Mutations in a helical minibinder designed against a DUF4180 domain-containing protein from Caldilineaceae

Target sequence: MMSNASVDETHPDFSIRFEQRSGYLYVFVSGPRDDLGVSTRFWERIHAQAVDSENNRLLVEEDFPNQLSTVELFEIAKRTTSMFGYRFKIAHVDQRASDMELNRFAETVAANRGLQTRVFSTVSAAEEWLAS

Starting binder sequence: AIRRRIEENGLDVRDLEILYDFLERQEKEGKIDSTDRRLFDLLATLRENDDEDALEEILRILQ

Structure prediction before any mutation:
């Protein structure tokens, strides 16, 4: 099985980069517009890579010009929890200014279902949380 | 019966509580849009009356 420290992929709706770092898998995902379908597809791809690389700690940065609606965020929180489960710890960094109430809502839905996830404004804060 | 119906749709009662609490805060801050307003009103109705019609509409919205 080939191990790759950096993987770049271009998909129809998003681009994604994976980098193996000390102690976690780094993920950068970007695209022209996010919606429930786009998010579902890139989270499915993230999960596949995390499993293949034997990482259960992830740092995910997103760069999309829009935010998901309340209903879309609710649904993606449920879907990601079903994909990952309690063994994963996922730090999320949003490159665009975050809506703290909406982000905390999504975190609470995921936490209710056992996923350790948290949103940060900086990569360094996310790294500190993943190490703890 | 209401709880069972919720669970048959891949939800639990706490999911709806979390959603209600978030929307209540959005409403109090004047940030709630028309789509979220409808969902909030349905959740309030379900919470007050165990209204099965309200539950069915909530489930349809959350699909």
């Amino acid at each position: 099985m080939m191990s790759n420290a950096s993987v770049d992929e271009t998909h129809p709706d998003f681009s994604i980069r994976f980098e193996q770092r000390s102690g976690y898998l780094y993920v950068f995902v970007s695209g022209p517009r996010d919606d429930l379908g786009v998010s579902t597809r890139f989270w499915e791809r993230i999960h596949a890579q995390a499993v293949d690389s034997e990482n259960n700690r992830l740092l995910v940065e997103e760069d999309f010009p829009n935010q998901l609606s309340t209903v879309e965020l609710f649904e993606i929180a449920k879907r990601t929890t079903s994909m990952f489960g309690y063994r994963f710890k996922i730090a999320h960094v949003d490159q665009r200014a975050s809506d703290m109430e909406l982000n905390r809502f999504a975190e609470t839905v995921a936490a209710n279902r056992g996923l350790q996830t948290r949103v940060f404004s900086t990569v360094s804060a996310a790294e500190e949380w993943l190490a703890s | 019966a209401i709880r069972r119906r919720i669970e048959e749709n891949g939800l639990d009662v706490r999911d709806l509580e979390i959603l209600y609490d978030f929307l209540e805060r959005q409403e109090k801050e004047g940030k709630i849009d028309s789509t979220d307003r409808r969902l909030f009103d349905l959740l309030a109705t379900l919470r007050e009356n165990d209204d099965e019609d309200a539950l069915e509409e909530i489930l349809r919205i959350l699909q």

The target site was largely helical, with hydrophobic Val71, Phe74, Leu102, Phe105 and Val109 alongside polar Thr70, Thr108 and Asn112, acidic Asp99 and Glu101, and basic Lys78 and Arg113. The 63-residue binder met it mainly through helix 2 and the preceding loop; residues numbered 70 or higher are the target's. All structures and changes in binding were computed, not measured. Each design was compared with its parent, the best design up to that point.

The Ile18Phe/Gln26Leu variant was predicted to engage the target far less strongly than the starting binder. In helix 2, Ile18 had rested against target Phe105, Thr108, Val109 and Asn112, whereas Phe18 kept only Thr108, suggesting that the ring fitted poorly. Position 26 traded marginal contact with Glu101 for marginal contact with Thr70, and binder Leu62 lost Val71.

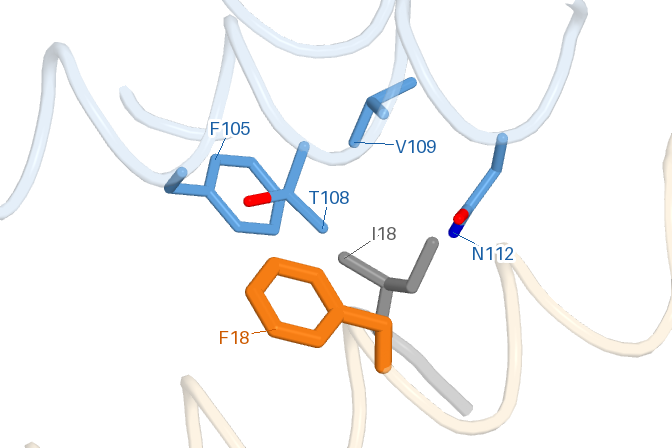
Ile18Phe beside target Phe105, Thr108, Val109 and Asn112, with the old side chain gray, the new one orange and target residues blue. Each close-up shows one of several predicted models, with close polar atoms joined by dashes; the text goes by what most predictions agree on, which may be fewer bonds.

With Leu11Asp, Asp15Ala and Leu23Ile, predicted affinity fell sharply. Loop residue Leu11 had lain against target Phe74 and Lys78, while Asp15 in helix 2 had touched Phe74, hydrogen-bonded to Asn112 and formed a salt bridge with Arg113. Leu23 had only grazed Thr70. The variant could not be placed reliably, plausibly because a hydrophobic contact and a charge pair were removed together.

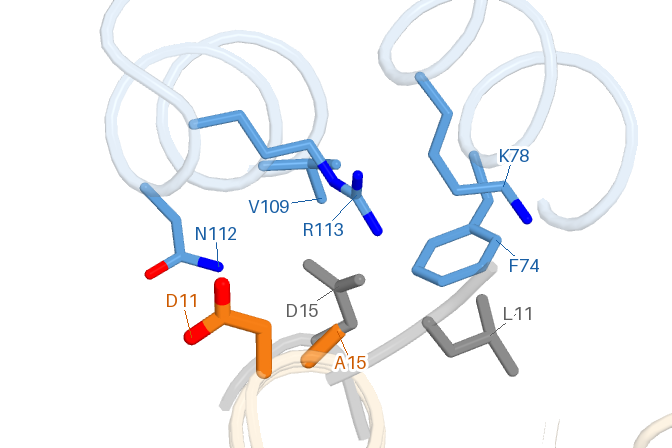
Asp15Ala and Leu11Asp overlaid on the parent's pose, near target Phe74, Lys78, Asn112 and Arg113.

In simulations, the Gln63Ser variant bound about as favorably as the parent. Neither side chain at the binder's C-terminus made lasting contact with the target, and the parent was retained.

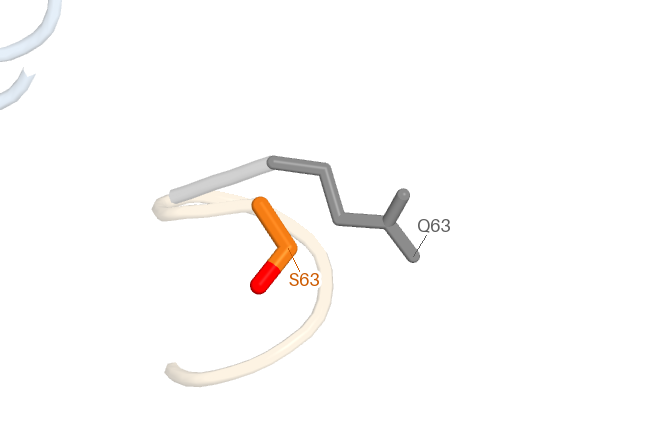
Gln63Ser, with no target residue close enough to be drawn.

The Leu11Phe/Arg25Tyr variant was expected to engage the target less strongly than the parent. Phe11 preserved the contacts with target Phe74 and Lys78. In helix 2, Tyr25 lay against Glu101 but could not reproduce the salt bridge of Arg25, making the lost charge a plausible cause.

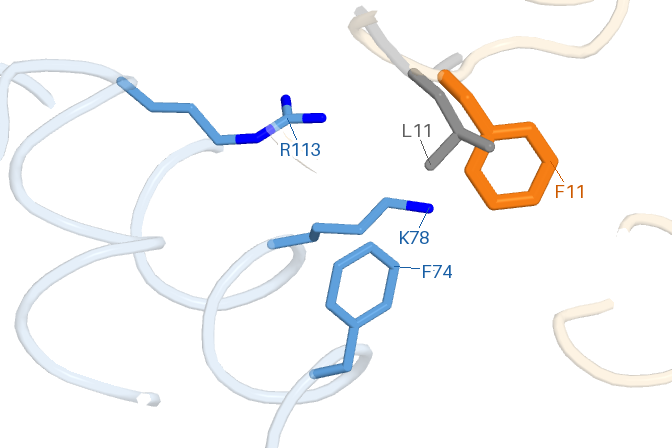
Leu11Phe with target Phe74, Lys78 and Arg113.

When Phe22Ile and Asp36Asn were introduced, computed affinity dropped steeply. Phe22 in helix 2 had nestled among target Thr70, Glu101, Leu102 and Phe105, and Asp36 in helix 3 had hydrogen-bonded to Thr70. No dependable binding arrangement emerged, and the loss of the ring could not be separated from that of the charge.

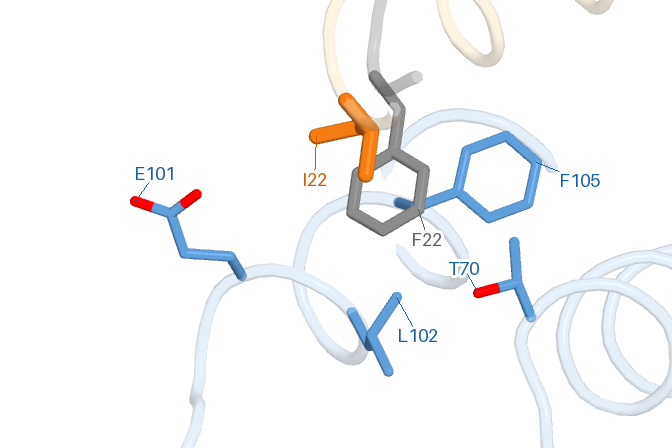
Phe22Ile with target Thr70, Glu101, Leu102 and Phe105.

In the modelled complex, the Gln26Arg/Glu29Lys/Ser34Asp variant bound more favorably than the parent. Gln26 had only skimmed target Glu101, and Glu29 had no stable partner. Arg26 now formed salt bridges with Asp99 and Glu101, and Lys29 paired with Glu101, while position 34 in helix 3 remained out of contact. Positive charge on helix 2 probably complemented this acidic patch. All three mutations were carried forward.

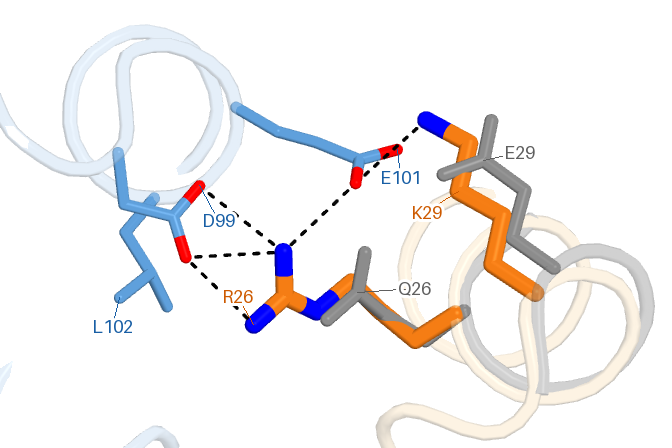
Gln26Arg and Glu29Lys with target Asp99, Glu101 and Leu102.

The Phe22Thr variant was predicted to engage the target less strongly than this new parent. Of the ring's partners, Thr22 kept only Phe105, and binder Ile18 lost Val109 and Asn112. The small polar side chain apparently left the site underfilled.

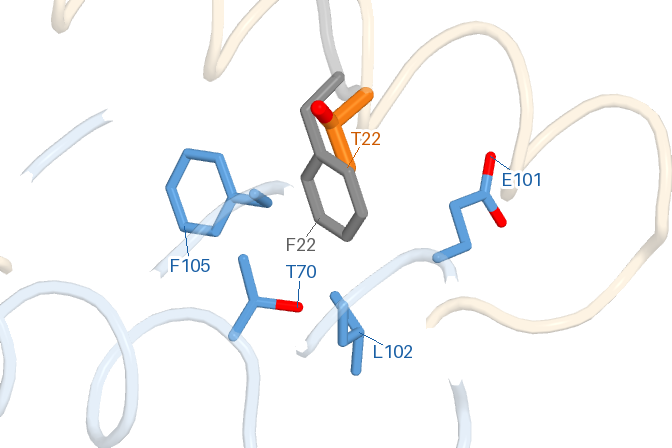
Phe22Thr with target Thr70, Glu101, Leu102 and Phe105.

With Leu23Phe, Lys29Asn and Ile61Tyr, expected affinity declined. Phe23 made fuller contact with target Thr70 than leucine had, and position 61 in helix 4 still only brushed Val71. Neutral Asn29 gave up the salt bridge with Glu101, which may have contributed.

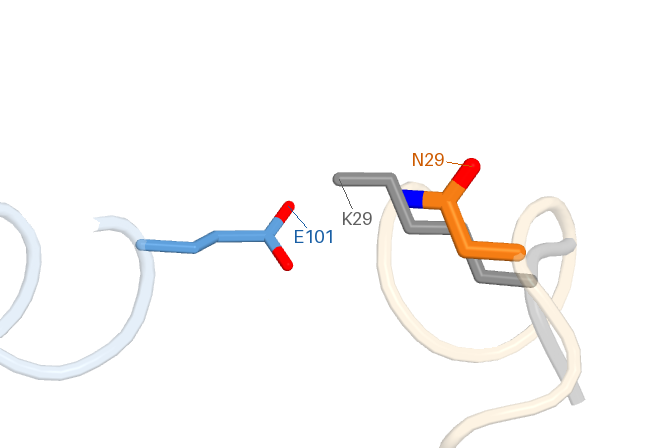
Lys29Asn with target Glu101.

In simulations, the Asn9Trp/Asp12His/Arg26Tyr variant bound far less favorably than the parent. Position 9 in helix 1 stayed out of contact. In the loop, His12 leaned on target Arg113, where Asp12 had only grazed Asn112 and Arg113. Tyr26 hydrogen-bonded to Asp99 and touched Leu102, probably a poor exchange for the salt bridges of arginine.

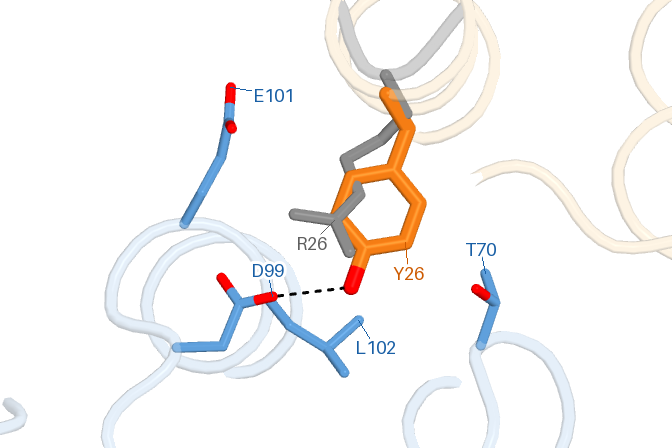
Arg26Tyr with target Thr70, Asp99, Glu101 and Leu102.

The Asp12Leu/Ile18Tyr variant was computed to engage the target less strongly than the parent. Leu12 settled against target Asn112, and binder Arg14 gained a hydrogen bond to that residue's backbone. Tyr18 kept Thr108 and Asn112 but, like phenylalanine earlier, lost Phe105 and Val109, again suggesting that a ring was ill suited here.

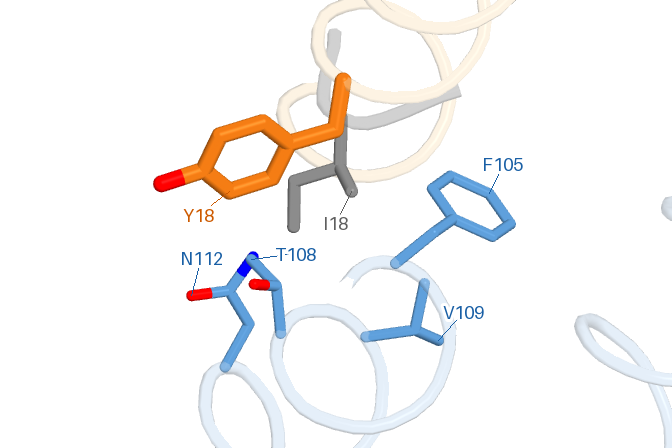
Ile18Tyr with target Phe105, Thr108, Val109 and Asn112.

When Leu19Ile and Arg60Ser were introduced, predicted affinity rose. Leu19 in helix 2 had contacted target Phe105, and Ile19 reached Phe74 as well. Position 60 in helix 4 had no persistent contact before or after. A closer fit to the two aromatic rings was the likelier explanation, although neither mutation was tested alone. Both entered the parent.

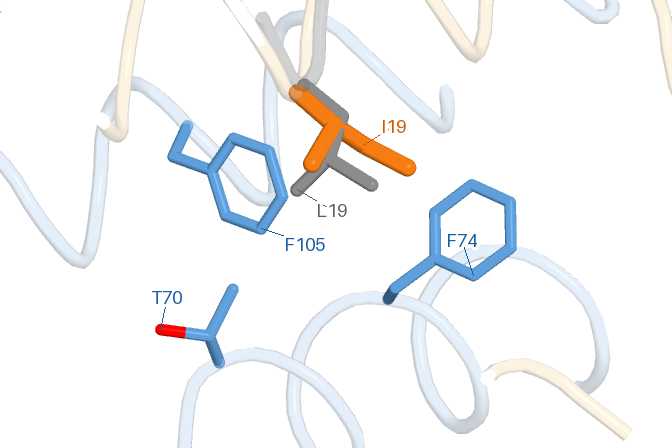
Leu19Ile with target Thr70, Phe74 and Phe105.

In the modelled complex, the Phe22Val variant bound much less favorably than the parent. Val22 retained target Glu101 and Phe105 but fell short of Thr70 and Leu102. Although binder Leu23 picked up Thr70, Gly10 and Arg14 lost their hydrogen bonds to Arg113 and Asn112, respectively, and Ile18 lost Val109. Removing the ring seemed to unsettle distant parts of the interface.

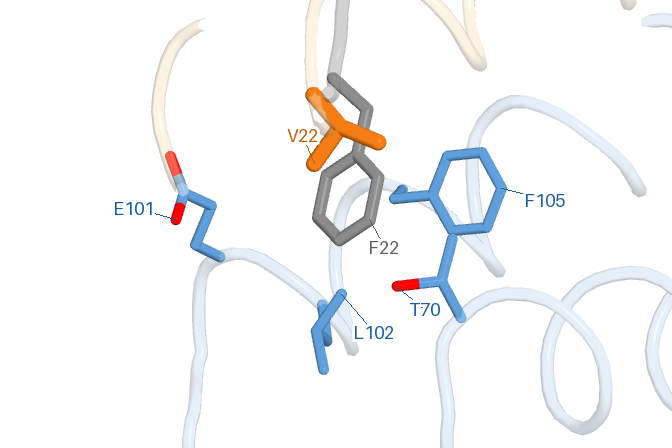
Phe22Val with target Thr70, Glu101, Leu102 and Phe105.

The Leu23Gly variant was predicted to engage the target far less strongly than the parent. A marginal contact with target Thr70 disappeared, and binder Asp36 came to rest against that residue. These small changes did not explain the result; glycine may have destabilized helix 2 or the binder's core.

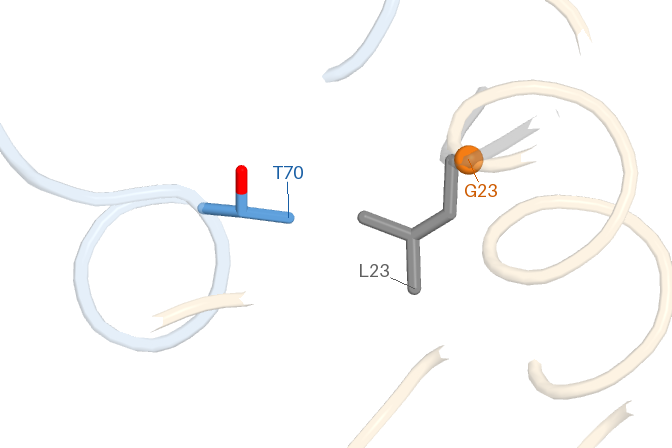
Leu23Gly with target Thr70.

With Asp12Ile, Arg14Met and Arg26Leu, computed affinity fell. Ile12 contacted target Arg113, but Met14 in helix 2 lacked arginine's hydrogen bond to Asn112. Leu26 gave up the salt bridges with Asp99 and Glu101 and merely brushed Thr70. Binder Gly10 also lost its hydrogen bond to Arg113, and Ile18 lost Val109. The added hydrophobic groups apparently could not replace the polar interactions.

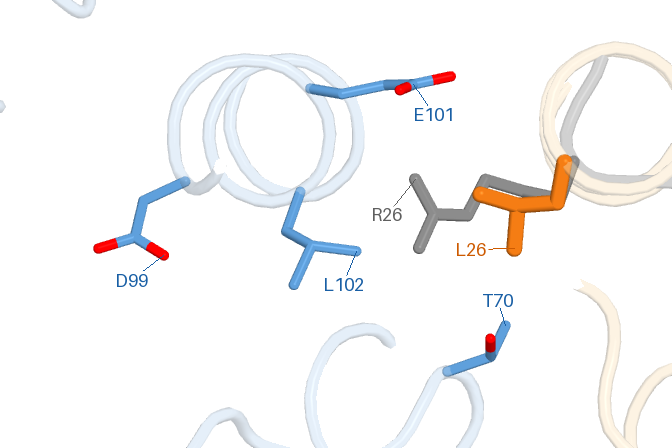
Arg26Leu with target Thr70, Asp99, Glu101 and Leu102.

In simulations, the Arg25Thr/Arg26Ser variant bound far less favorably than the parent. Thr25 still touched target Glu101, Ser26 had no lasting contact, and the salt bridges of both arginines were gone. A hydrogen bond gained between binder Asp15 and Asn112 seemingly did not offset the loss of charge facing the acidic patch.

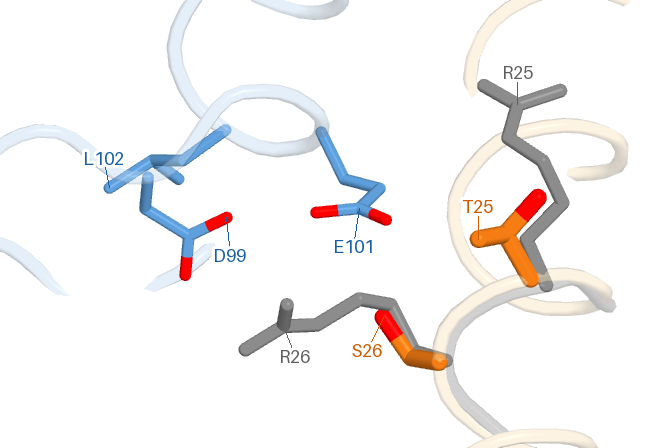
Arg26Ser and Arg25Thr with target Asp99, Glu101 and Leu102.

The Leu23Met variant was expected to engage the target less strongly than the parent. Met23 made fuller contact with target Thr70, while binder Ile18 lost Val109. As with Phe23, reaching Thr70 brought no overall gain, perhaps because leucine served mainly to support the binder's own structure.

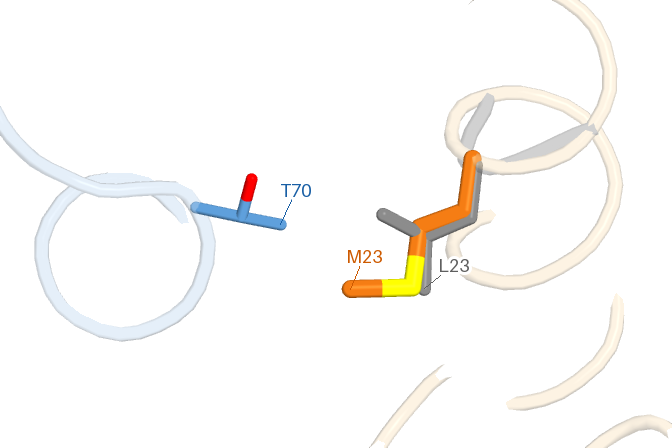
Leu23Met with target Thr70.

When Asp12Thr was introduced, predicted affinity increased. Like aspartate, Thr12 only skimmed target Asn112 and Arg113, and binder Arg14 lost its hydrogen bond to Asn112. The contacts therefore did not account for the gain. The mutation was carried forward.

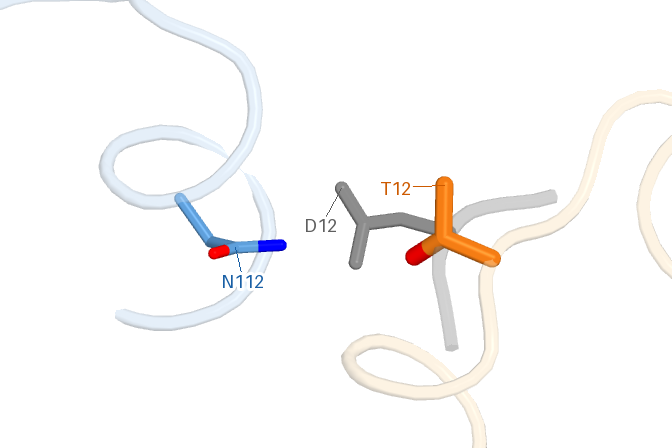
Asp12Thr with target Asn112.

In the modelled complex, the Phe22Met variant bound far less favorably than the parent. Met22 reached the same target residues as the ring had. Elsewhere in the binder, Leu23 gained Thr70, Asp36 hydrogen-bonded to the Val71 backbone, and Arg26 shifted its nonpolar contact from Glu101 to Leu102, while Arg14 and Ile18 lost contact with Asn112. Taken with the smaller substitutions, this suggested that the ring's rigid, flat shape mattered as well as its reach.

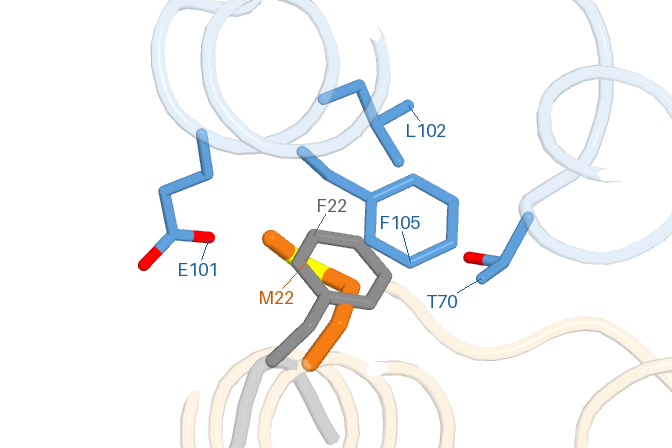
Phe22Met with target Thr70, Glu101, Leu102 and Phe105.

The best design overall carried Asp12Thr, Leu19Ile, Gln26Arg, Glu29Lys, Ser34Asp and Arg60Ser. It was predicted to bind far more favorably than the starting binder, with a confidently modelled interface.

Final binder sequence: AIRRRIEENGLTVRDLEIIYDFLERREKKGKIDDTDRRLFDLLATLRENDDEDALEEILSILQ

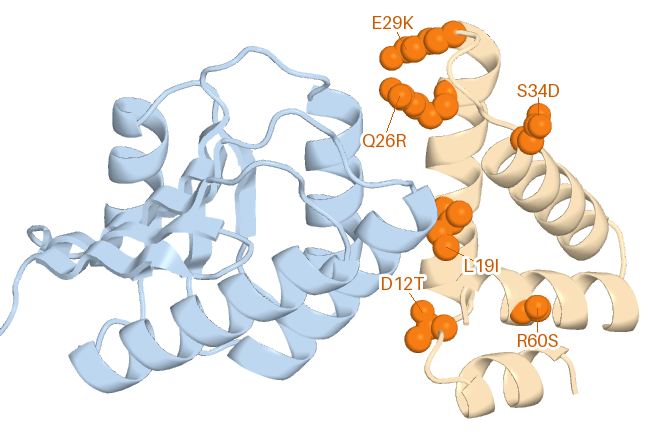
The final complex, with the target pale blue, the binder pale orange and side chains that differ from the start shown as orange spheres.

The predictions favored a hydrophobic center on helix 2: phenylalanine at binder position 22 against target Thr70, Glu101, Leu102 and Phe105, and branched aliphatic side chains at 18 and 19, with isoleucines spanning Phe74, Phe105 and Val109. They also favored basic residues at 25, 26 and 29 facing Asp99 and Glu101, and threonine at 12, for unclear reasons. The best model retained binder Leu11 and Leu62 against Phe74, Asp15 and the Gly10 backbone against Arg113, Arg14 against Asn112, and Asp36 against Thr70, although none was tested alone. The predictions disfavored smaller or more flexible side chains at 22 and replacement of Leu23, despite its slight contact. Rings at 18 and loss of positive charge opposite the acidic patch also accompanied weaker predicted binding, though always in designs with several mutations.